Side-chain replacements in a nanobody against a DUF4926 protein

The nanobody (VHH) covered a largely helical surface of a DUF4926 domain-containing protein from Sphingobacteriia. Leucines, isoleucines and other nonpolar residues made up much of this patch, with tyrosines, serines and an arginine offering polar partners.

Target sequence: MDELVDKVVMVHPNLTQDPANRQGQTGSITNVVHENDEVFVRFDDNNIGLYSSDALFLLKPASLILESLRSAIYGIDYLDSKDIVGILDVYALQASGQIKEALKLAIRNETVRIASIVFVDDWIDRGYTDEQDRGQSPNIGR

Starting nanobody sequence: EVQLVESGGGLVQAGGSLRLSCVASGITSDSYNMAWYRQPPGNERDWVATIVDDFFPSADSVKGRFTVSRDNAKNTLYLQMNSLEPEDTATYYCWDYSNRIWGQGTLVTVSS

All structures and changes in binding described here were predicted by computation, not measured. Residues are numbered sequentially along each chain, not by an antibody scheme. At the outset, binder framework residue W47 lay against target S81, I84 and V85, and all three CDR loops reached the target. Each step was compared with the parent sequence, the best design up to that point.

Step 1 made the replacements N33V, D54G, F55D and R100L. Binder N33 had hydrogen-bonded to target Y91, D54 had grazed R70, and F55 had covered L69, R70, I73 and Y74. Binder R100 had met target A92 and S96, bonding to the A92 backbone. Predicted affinity decreased. In a shifted pose, V33 met target L66, D55 hydrogen-bonded to Y74, and L100 stayed against A92 and S96. These contacts perhaps did not repay the lost ring and hydrogen bonds.

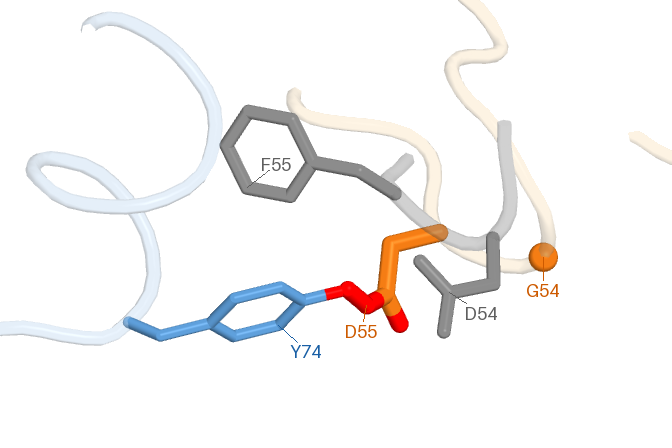
F55D and D54G near target Y74, with the old binder overlaid on the new pose, old side chains in gray, new ones in orange and target residues in blue. Only one of the repeated predictions is pictured each time, with dashes for its possible hydrogen bonds; a bond that most other predictions lack is treated as absent in the text.

Step 2 paired F55D with R100V, removing the same ring from target L69, R70, I73 and Y74 and the same arginine from A92 and S96. The design scored far below the parent sequence. It could not be placed reliably on the target, so no contacts explained the drop.

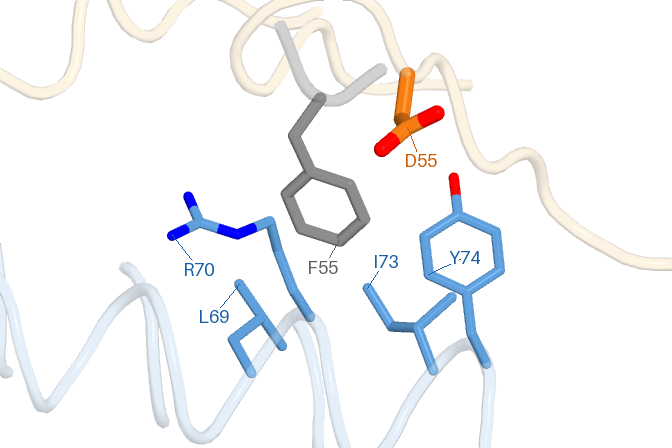
F55D with target L69, R70, I73 and Y74.

Step 3 combined V52I, F55D, S98N and N99R. Binder V52 had touched target L66, beside the patch under F55, while S98 and N99 had no lasting partners. Predicted affinity decreased sharply, again without a dependable pose. F55D was common to these three steps and might have been costly in this background, but it was never tested alone.

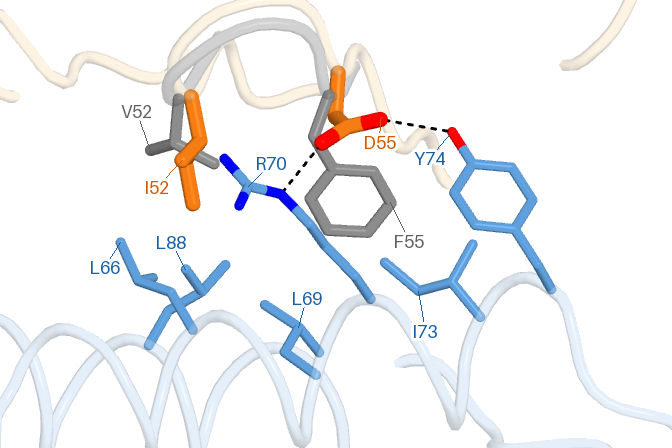
F55D and V52I with target L66, L69, R70, I73 and Y74.

Step 4 introduced N33V, F56G, S98N and R100F. Binder N33 and R100 had supplied the hydrogen bonds to target Y91 and A92, whereas F56 and S98 had made no consistent contact. This design scored above the start and became the parent sequence. V33 rested against target L66 and Y91, N98 took over the bond to Y91, and F100 spread across A92, L93 and S96. Binder Y32 also reached target L66. Together, the replacements plausibly buried more nonpolar surface while keeping a polar partner for Y91.

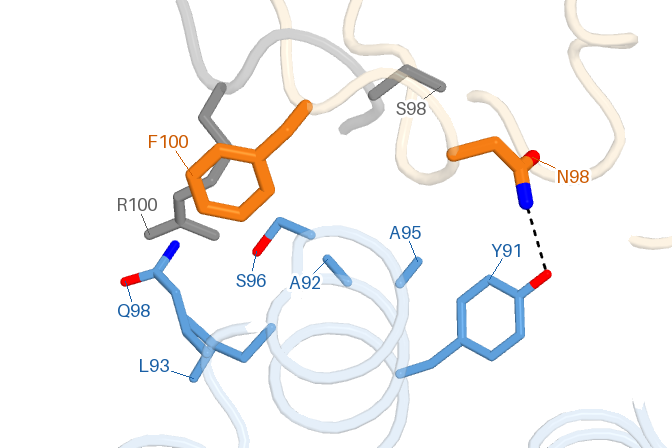
R100F and S98N with target Y91, A92, L93 and S96.

Step 5 tried V33T, V52L, D53L and F55Y. Binder V33 had touched target L66 and Y91, V52 had met L66, and F55 had lain on R70 and I73; D53 had no regular partner. Predicted affinity decreased greatly. T33 kept only target L66, L52 moved to L69 and R70, and Y55 met I73 and Y74. Binder Y32 also left target L66, so thinner coverage of L66 and Y91 was a possible cause.

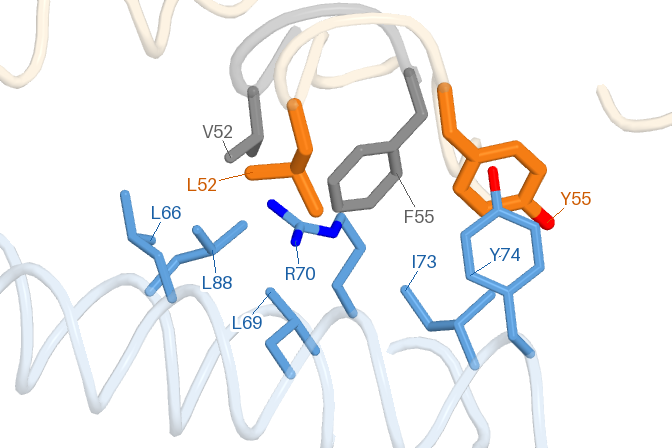
F55Y and V52L with target L66, L69, R70, I73 and Y74.

Step 6 made V52I, D53G, F55D and P57I. Binder V52 had contacted target L66, F55 had contacted R70 and I73, and P57 had sat on I73 and I84, with D53 uninvolved. Predicted affinity increased, and all four replacements were carried forward. The pose shifted, with I52 spanning target L66 and L69 and I57 covering A72, I73 and I84. D55 lay against target I73 and Y74, hydrogen-bonded to Y74 and formed a salt bridge with R70, which binder D54 gave up. Binder Y32 bonded to target R70 and the binder D60 backbone to S81, although F100 left L93.

F55D had appeared in three lower-scoring designs, once alongside V52I. Here, glycines at 53 and 56 and the removal of proline may have let CDR2 position the aspartate while the isoleucines covered the nonpolar surface.

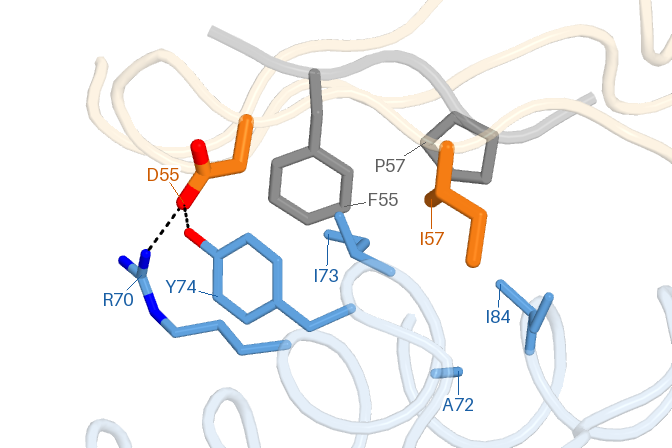
F55D and P57I with target R70, A72, I73, Y74 and I84.

Step 7 combined Y32K, D55S, G56Y and Y97Q. Binder Y32 had touched target L66 and Q136 and bonded to R70, D55 had engaged R70, I73 and Y74, and G56 had brushed I73. Binder Y97 had covered target L88, Y91 and A92. The result scored far below the parent sequence. In an altered pose, K32 lost hold, and S55 and Y56 made only glancing contacts. Q97 touched target A92 and bonded to the L88 backbone, probably too little to offset the loss of two interface rings and a salt bridge.

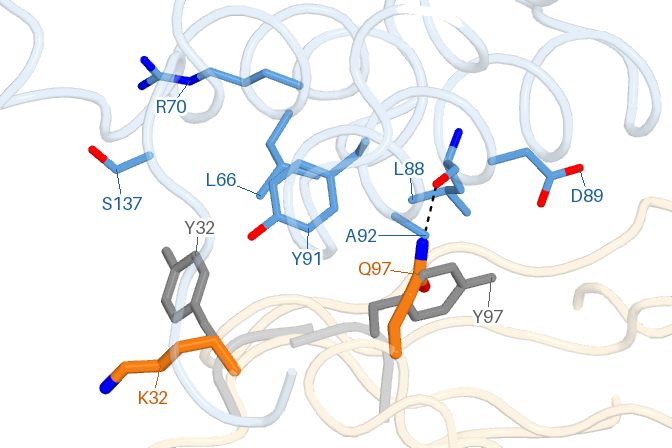
Y97Q and Y32K with target L66, R70, L88, Y91 and A92.

Step 8 introduced T28Q and I52Y, where binder T28 had touched target R142 and I52 had met L66 and L69. Predicted affinity decreased. Q28 found no stable partner. Y52 additionally reached target I73, but the pose moved, costing binder Y32 its bond to R70 and D55 its packing against Y74. The ring may have been too bulky for this position.

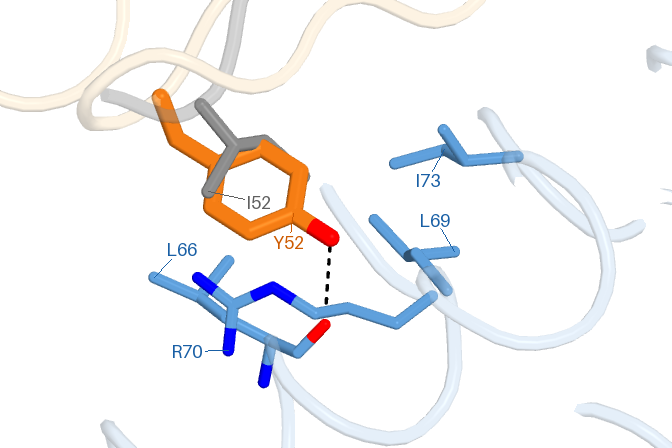
I52Y with target L66, L69, R70 and I73.

Step 9 made I27V and Y32F. Binder I27 had touched target N139, and Y32 had met L66 and Q136 while bonding to R70. Predicted affinity was essentially unchanged, and the parent sequence stayed. V27 lost its contact, while F32 lay against target L66, P138 and I140. This suggested that the hydroxyl at 32 was dispensable when a ring remained to cover nonpolar surface.

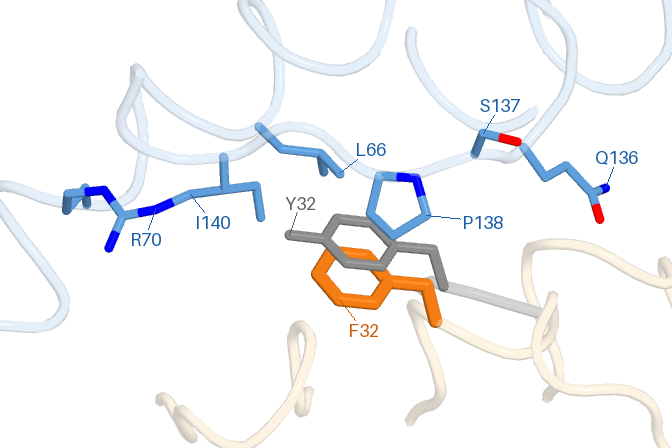
Y32F with target L66, R70, Q136, P138 and I140.

Step 10 tried I27V, S29E, A59R and F100D. Binder I27 and S29 had both touched target N139, A59 had skimmed S81, and F100 had rested on S96. The design scored far below the parent sequence. The pose shifted, V27, E29 and D100 were disengaged, R59 only grazed target S81, and binder D60 lost its bond there. A short, charged aspartate probably suited the surface under position 100 poorly, though its effect was not isolated.

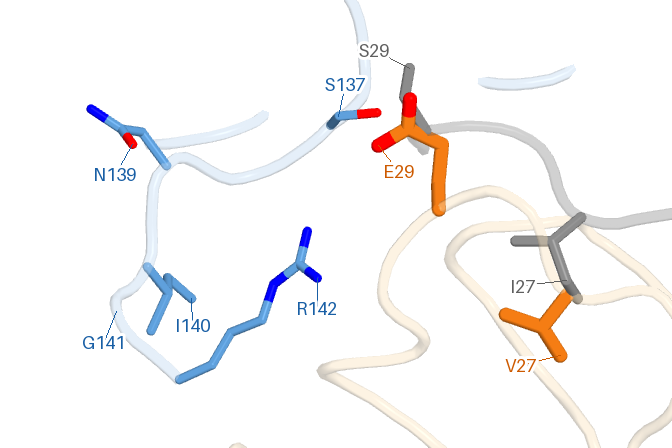
S29E and I27V with target S137, N139, I140 and R142.

Step 11 combined D30L, S31T, V33T and T50M. Binder D30 and S31 had lightly touched target S137 and N139, respectively, V33 had bridged L66 and Y91, and T50 had met L88. Predicted affinity decreased steeply. M50 reached target L69, I73, I84 and L88, but T33 kept only Y91, and binder D55 lost its salt bridge. Methionine may have crowded the interface, and threonine, as in step 5, covered only part of what valine had.

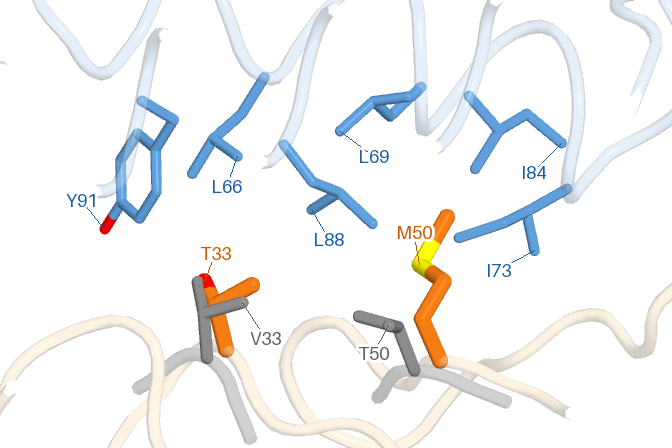
V33T and T50M with target L66, L69, I73, I84, L88 and Y91.

Step 12 made S58Y and N99R, at binder positions with no persistent target contact. The design scored above the parent sequence and replaced it. Neither new side chain engaged the target. The pose shifted and binder F100 regained target L93, while Y32 and D55 lost their bonds to R70 and I52 left L69. These contacts did not explain the gain.

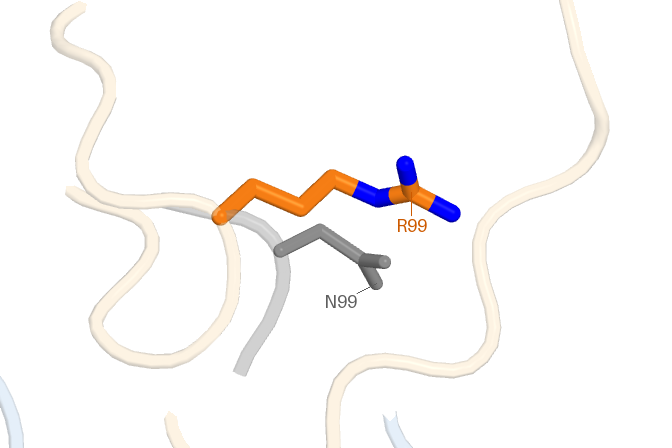
N99R, with no target residue near enough to be drawn.

Step 13 introduced D55P, I57Y, A59T and F100L. Binder D55 had touched target I73 and bonded to Y74, I57 had covered A72, I73 and I84, A59 had brushed S81, and F100 had covered A92, L93 and S96. A large decrease in predicted affinity followed. P55 touched target Y74 without a hydrogen bond, Y57 missed A72, and L100 exchanged L93 for A95. Binder D60 also lost a bond to target Y78. Proline and the larger ring may have distorted CDR2.

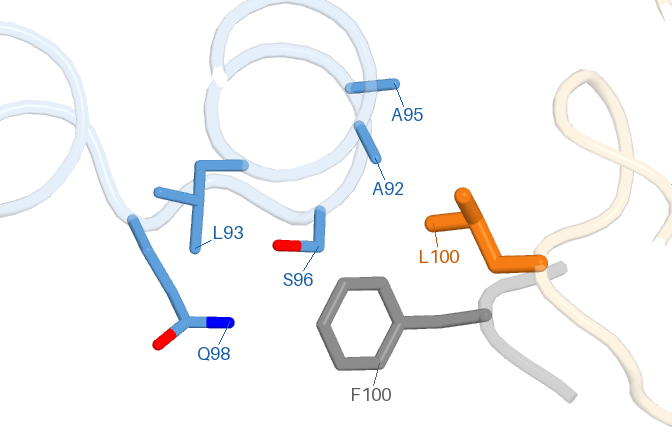
F100L with target A92, L93, A95 and S96.

Step 14 tried D30Y, Y32L, G56Q and Y97R. Binder D30 had grazed target P138 and N139, and G56 had grazed I73. Binder Y32 had met target L66, P138 and I140 and bonded to Q136, while Y97 had covered L88, Y91 and A92. This design scored far below the parent sequence and gave no trustworthy pose. As in step 7, both tyrosines were removed together, suggesting that at least one mattered.

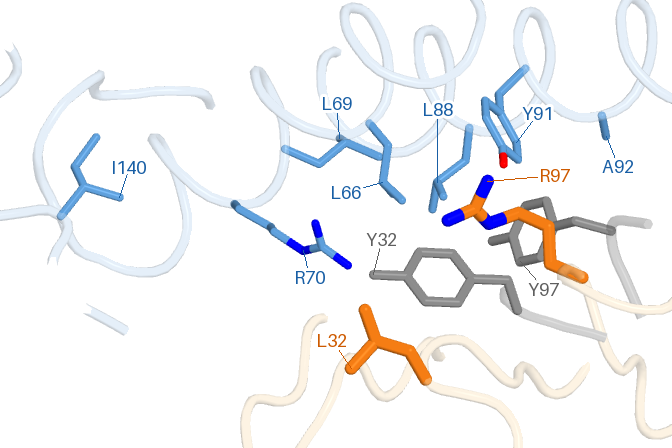
Y97R and Y32L with target L66, L88, Y91, A92 and I140.

Step 15 made D30N, Y32E, I57L and F100A. Binder D30 and Y32 had the contacts just described, I57 had lain on target A72, I73 and I84, and F100 on A92, L93 and S96. Predicted affinity decreased. L57 kept the isoleucine's partners and added target L69, but E32 made only faint contact, and N30 and A100 none that lasted. Losing two rings likely outweighed the added packing.

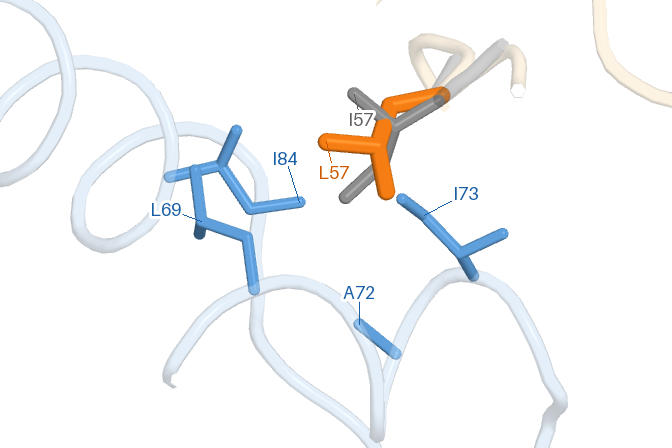
I57L with target L69, A72, I73 and I84.

The best design came from step 12 and scored far above the start. It carried N33V, V52I, D53G, F55D, F56G, P57I, S58Y, S98N, N99R and R100F.

Final sequence: EVQLVESGGGLVQAGGSLRLSCVASGITSDSYVMAWYRQPPGNERDWVATIIGDDGIYADSVKGRFTVSRDNAKNTLYLQMNSLEPEDTATYYCWDYNRFIWGQGTLVTVSS

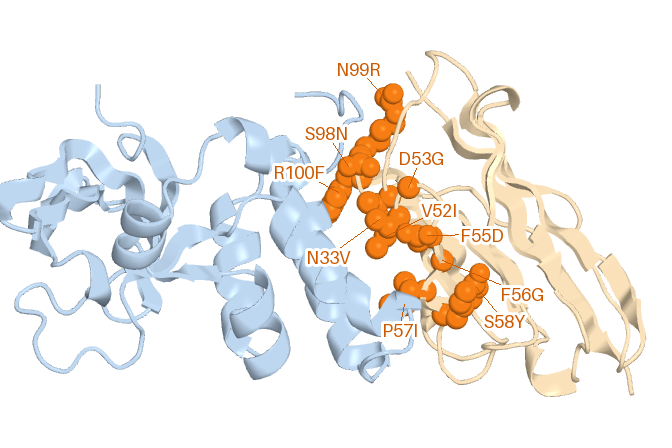
The whole final complex, with the target in pale blue, the binder in pale orange and side chains that differ from the start as orange spheres.

The predictions favored broad nonpolar coverage of the helices, although replacements came in groups and individual roles remained inferences. Aromatic binder residues suited position 32, against target L66, P138 and I140; position 97, over L88, Y91 and A92; and position 100, over A92, L93 and S96. Binder W47, never varied, covered target S81, I84 and V85. Moderately sized side chains filled the space between: binder V33 and I52 at target L66, T50 at L88, and I57 at A72, I73 and I84.

The favored design also offered hydrogen bonds to three target tyrosines, from binder N98 to Y91, D60 to Y78 and D55 to Y74, with D55 favored only in the remodelled, glycine-containing CDR2. The predictions disfavored designs that exchanged the rings at 32, 97 or 100 for charged or smaller nonaromatic side chains, put threonine at 33, or placed methionine at 50 or tyrosine at 52 or 57, even when the new residue touched more of the target.